Changing a nanobody's side chains against the helices of FliJ

A helical surface that mixes greasy side chains with charged ones poses a chemical problem: a binder must cover the hydrocarbon while accommodating the acids and bases beside it. The target here was such a protein, flagellar FliJ from Alphaproteobacteria, and the binder was a nanobody. All structures and changes in binding were computed, and none was checked by experiment.

Target sequence: MYKFRVEEKQKELGFVTAMIADLELQLGKLEAEIPNEHKVARNSPQEAGVLFGNYLAHYFLRKEQFNHAIAELEEKLMTIQSELQDKFKDYKSIELTINSRINSENLELQKIEQSYIDEIAIENFRRISRK

Starting nanobody: EVQLVESGGGQVETGGSLRLSCQASGSLSSPLAVAWFRQRPGKEREFVATIFIRVGSTTYGSSVKGRFTISRDNAKSTVYLQMNSLKPEDTAVYYCYALARWRDSWGQGTQVTVSS

Backbone model:
């Protein structure tokens, strides 16, 4: 159960990380369009400044939207990372508790075995000593 | 809390089309992103498509790119997955997933079966 919860949160972390990367890639493609749009505007003489100015206004609006979306996902990512750390601590705490119980049981079994061995040795000593 | 209800699944022949719907109910909060995943019998869930609500951009898994289109109808608070040129390999239970600021949500799933 706790291992599944860690694995599930790890998958969520990976998915949100991929989402951020996808948005960053799409923003990069938008930025890469600027040189081509500037060239197109220069080749349209009478309205070149107005056309490129309108493109830039749209570009900056879209850039802000992408940056805001990325920031929201980065906040979500930090929450997931914190939750993953908490779930990992819970998993390790239970593992350590189980191992401690196993070690305690083994020690108890060793004490029982040694007591049985000691009893055999005492009985054998008594038999030897009777003559 | 957002509750998701998928619909539109069913049986269709190879080459056919289906349109899946994922409707958010309860409070009409705006998620950060809505995604579709699918799970074939005995396989792990795989990513199908995402729409990023604030920017409206989309991404697709390589096996469905060019055939599937994810879109949103803001008036109905519904996300759609248009599936064209369906193949038997697309047979799966399709799950809607909403990534939200506070709590993510999964739908219950809808079966899509593509026959030969």

Residues are numbered sequentially along each chain, without an antibody numbering scheme. Initially, binder A35, F37, F47 and Y97 surrounded target F15, while binder A33, F52 and L99 covered target M19. Each variant was built on and compared with the reference, the best design up to that point.

L32I+A33S+F52N+R54S was predicted to bind far more weakly. In the reference, binder F52 in CDR2 lay against target M19, L23 and L73, and R54 paired with target E72. Smaller polar residues plausibly sacrificed both interactions, but the variant could not be placed reliably, and no single change could be blamed.

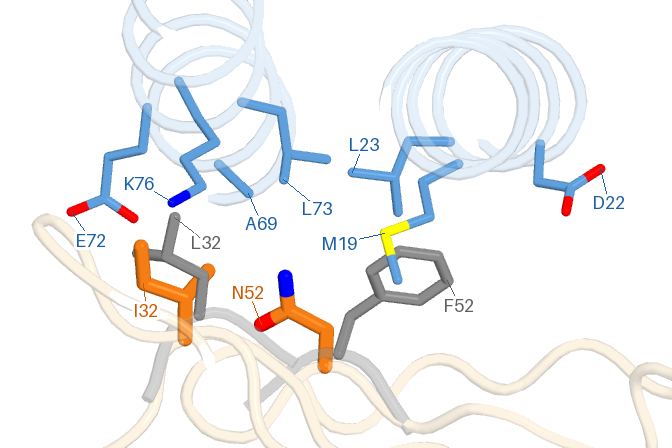
F52N and L32I near target M19, L23 and L73, overlaid on the reference pose, with old side chains gray, new ones orange and target residues blue. These views use one predicted model apiece and draw its polar contacts as dashes; the text follows the consensus of the predictions, so the two can differ.

L32F+F52L+L99V+D104N underperformed by a wide margin in silico. Binder L32, F52 and L99 had covered a patch including target V16, M19 and L73. Their replacements were still hydrophobic, so shape may have mattered, although an uncertain pose left the cause unresolved.

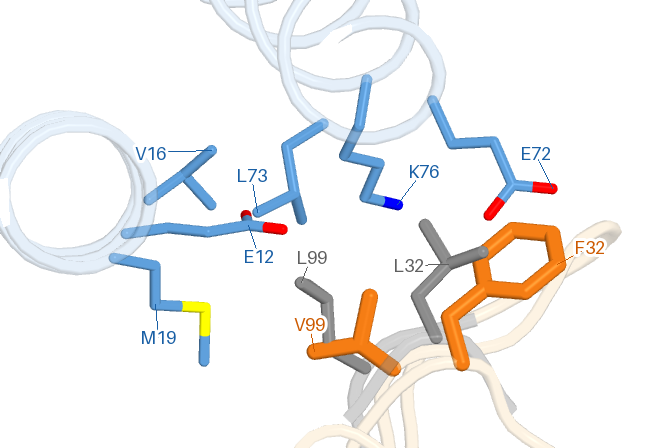
L99V and L32F near target V16, M19 and L73, overlaid on the reference pose.

D104S was predicted to bind more tightly and became the reference. This CDR3 aspartate had formed a salt bridge with target K76, but also sat near the like charge of target E12. Serine gave up the bridge and hydrogen bonded to E12 instead, so relieving repulsion probably outweighed the loss. Binder framework residues F37 and E44 also gained contacts with target I112 and K111, respectively.

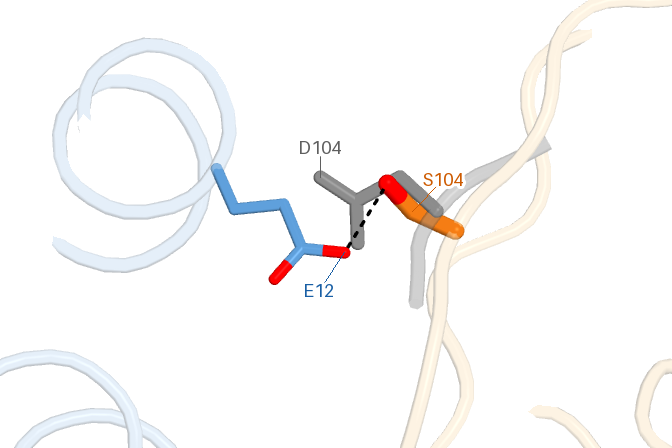
D104S beside target E12, with the old binder overlaid on the new pose.

With L32M+A33V+S57T+R101N, the modelled interface deteriorated sharply. Binder S57 had hydrogen bonded to target Q26, R101 had paired with target E75, and A33 had touched target M19. No dependable pose emerged to show which replacement was poorly tolerated.

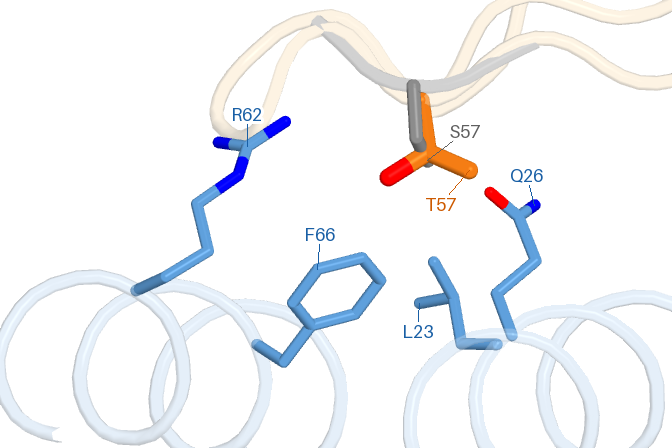
S57T near target Q26, R62 and F66, overlaid on the reference pose.

R101L+W102Y was predicted to be harmless but no improvement, and was not kept. In CDR3, leucine exchanged the salt bridge to target E75 for nonpolar contact with E75 and K76, retaining the backbone hydrogen bond to K76. Tyrosine lost the tryptophan's contact with target T79 and only grazed K76. The framework contacts with target K111 and I112 also disappeared.

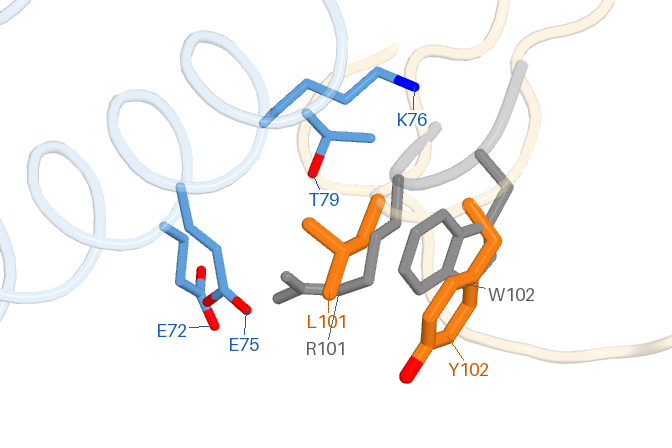
R101L and W102Y near target E75, K76 and T79.

L32Y+T50V+R54H+A100S was inferior by the score. Tyrosine kept the leucine's partners, but histidine lost the arginine's salt bridge to target E72 and hydrogen bond to target H68. Valine and serine gave up hydrogen bonds to target Y116 and K76, respectively. Together these polar losses may explain the decline.

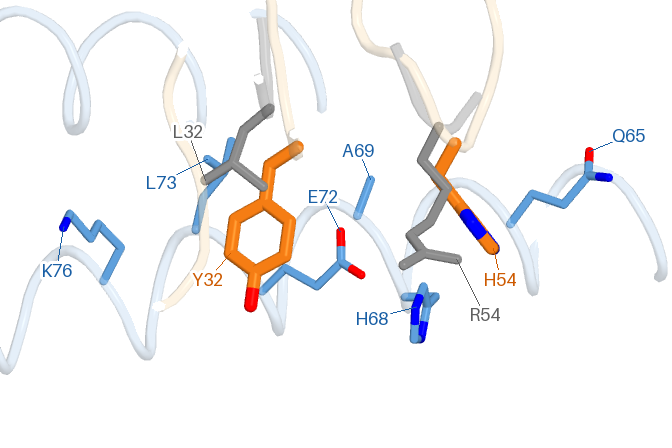
R54H and L32Y near target Q65, H68, E72 and L73.

S57N+W102Y outperformed the reference in silico and replaced it. The longer asparagine in CDR2 kept the hydrogen bond to target Q26 and contact with F66, and added a hydrogen bond to target R62. Tyrosine again left target T79 and only brushed K76. The contacts pointed to asparagine as the likelier contributor, but it was never tested alone.

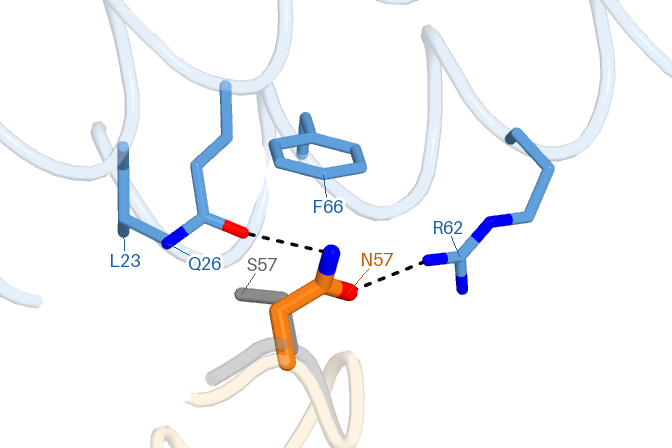
S57N among target L23, Q26, R62 and F66.

L32I was predicted to be harmful. This CDR1 position still touched target E72 and L73, but the pose shifted and binder F47 lost its contacts with target S115 and Y116. Isoleucine branches closer to the backbone than leucine, which may have altered how the loop sat in this reference.

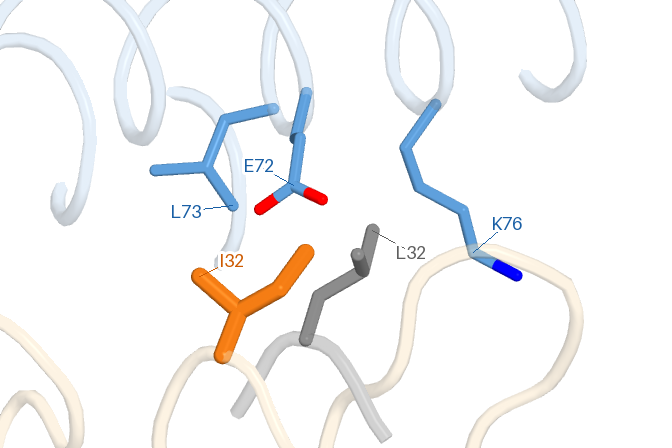
L32I beside target E72, L73 and K76.

L32V was predicted to bind much more weakly. Valine retained target E72 and L73 and added A69, while binder F47 again lost target S115 and Y116. Early branching may again have been awkward, but the contacts, including several gained elsewhere, did not explain the size of the drop.

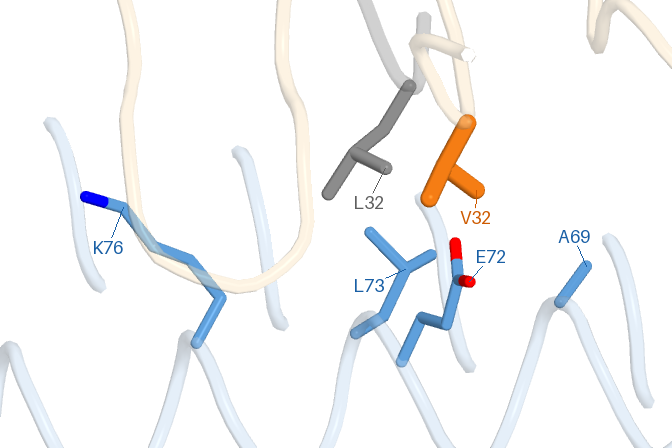
L32V beside target A69, E72 and L73.

T50I+Y97R was far inferior by the score, and its placement was uncertain. Binder T50 had only skimmed target Y116, whereas Y97 in CDR3 had rested against target F15. Putting a charge in that aromatic cluster was a plausible cause, though inseparable from the isoleucine's effect.

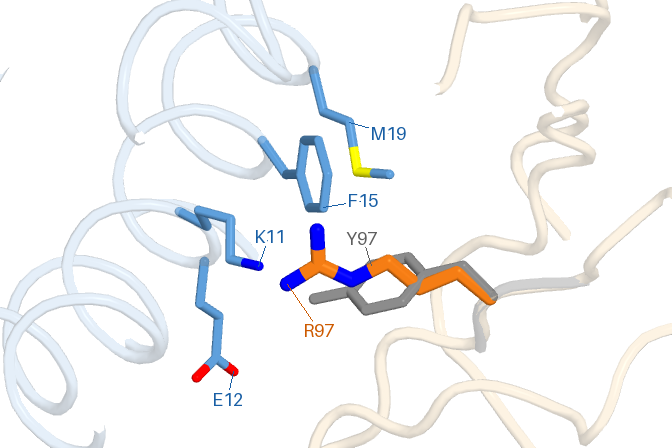
Y97R near target E12, F15 and M19, overlaid on the reference pose.

R101L alone left predicted binding about the same and was not adopted. Leucine again lay along target E75 and K76 and preserved the backbone hydrogen bond. The arginine's salt bridge therefore seemed dispensable, perhaps because the hydrocarbon portions of those charged target residues offered comparable contact.

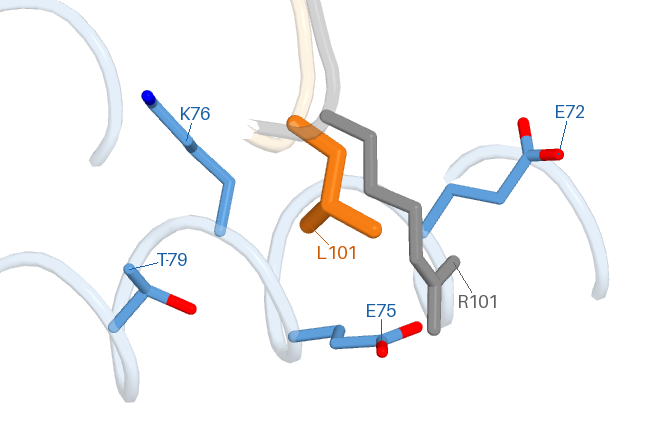
R101L beside target E75 and K76.

The modelled interface deteriorated greatly with T50S+R101K. Both changes were conservative: serine removed a methyl group from a binder residue at the fringe of target Y116, and lysine kept the charge that had faced target E75. Without a trustworthy pose, the result remained unexplained.

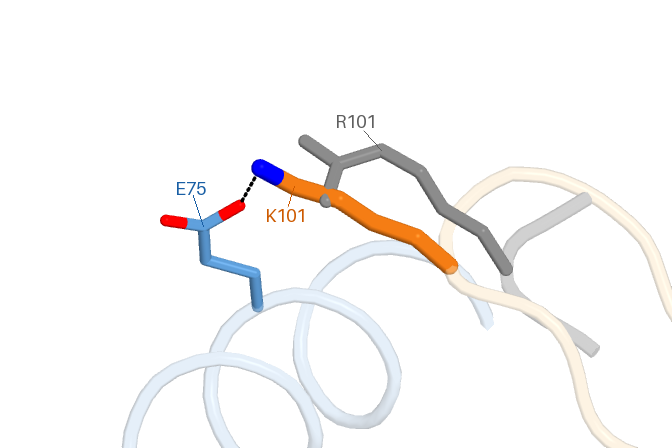
R101K near target E75.

L32K+F52N strongly underperformed in silico and yielded no reliable pose. Lysine brought charge to a position touching target L73 as well as E72, and asparagine removed the ring covering target M19, D22 and L23. Lost hydrophobic contact was a reasonable explanation, though neither change was isolated.

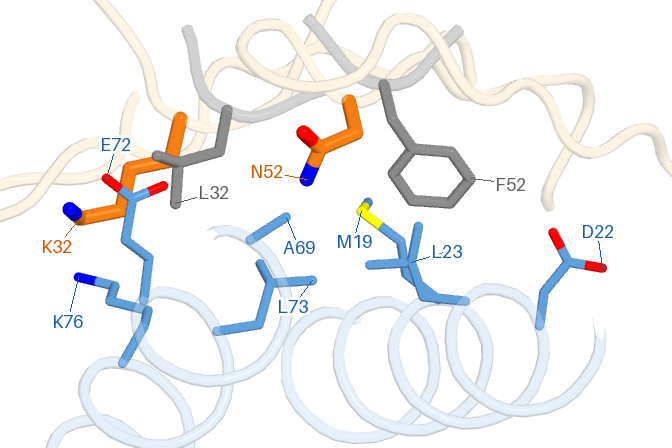
F52N and L32K near target M19, L23, E72 and L73, overlaid on the reference pose.

L32I+N57I+A100R+R101L was superior by the score and became the reference. Binder I57 traded hydrogen bonds to target Q26 and R62 for nonpolar contact with Q65, while staying against F66. R100 and L101 kept their backbone bonds to target K76, and I32 touched only target E72. The pose shifted, bringing binder F47 onto target F15, T50 onto M19 and F52 onto A69, while binder A33 left M19. This repacking may explain why a combination containing L32I, unfavorable alone, came out ahead.

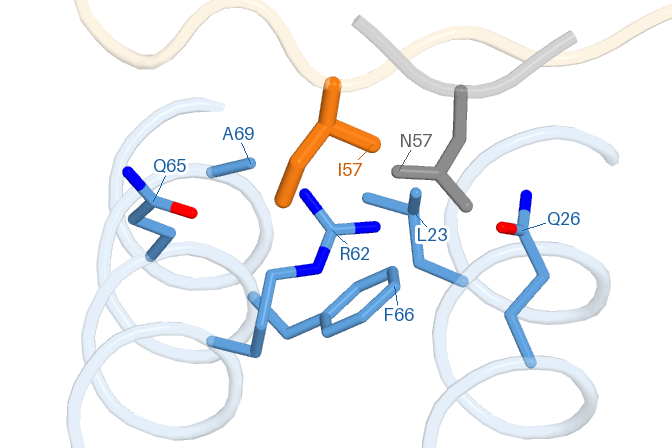
N57I near target Q26, R62, Q65 and F66.

A35F+V55T+T58Y+L99M was predicted to bind more weakly. Binder positions 35 and 55 kept their partners, but tyrosine lost the threonine's backbone hydrogen bond to target Q26, and methionine exchanged contact with target E12 for F15. Crowding around F15 or the lost bond might have contributed.

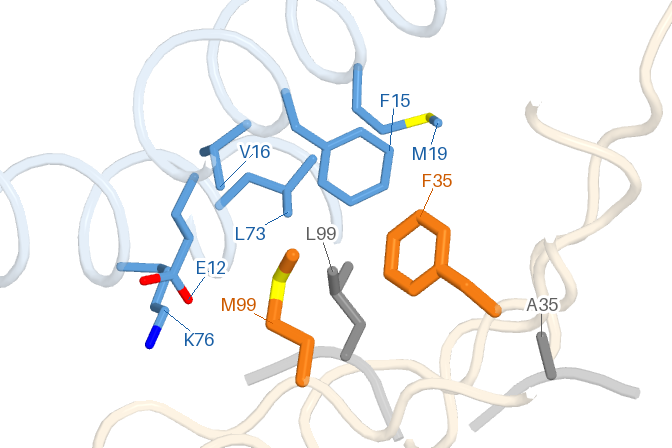
L99M and A35F near target F15, V16 and M19.

The best design overall carried L32I+S57I+A100R+R101L+W102Y+D104S. It had a confidently modelled interface and was predicted to bind far more tightly than the start.

Final nanobody: EVQLVESGGGQVETGGSLRLSCQASGSLSSPIAVAWFRQRPGKEREFVATIFIRVGITTYGSSVKGRFTISRDNAKSTVYLQMNSLKPEDTAVYYCYALRLYRSSWGQGTQVTVSS

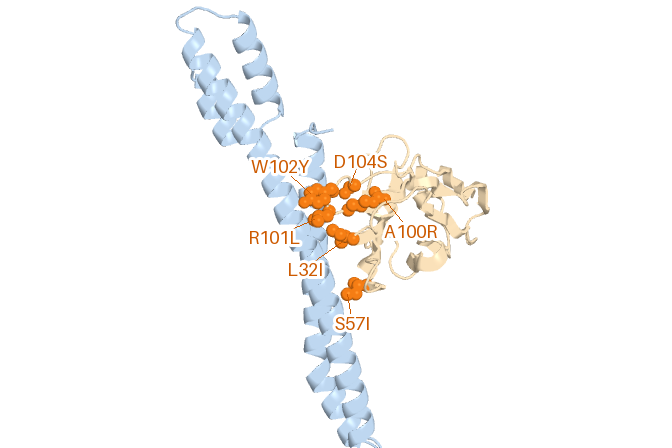
The whole final complex, with the target pale blue, the binder pale orange and side chains differing from the start as orange spheres.

The predictions favored a hydrophobic center: binder A35, F37, F47 and Y97 around target F15, F52 across target M19, L23 and L73, and L99 against target V16. Every variant that replaced F52, Y97 or L99 fared worse, although always alongside other changes. The clearest single lesson was to offer target E12 a neutral hydrogen bonding partner, serine at binder position 104, and avoid an acid there.

Around that center, the predictions favored keeping binder R54 against target H68 and backbone hydrogen bonds from positions 100 and 101 to target K76. Position 101 accepted arginine or leucine, and position 57 suited asparagine or isoleucine beside target F66, each in its own combination. They argued against polar replacements in the center and against valine or isoleucine as a lone change at position 32.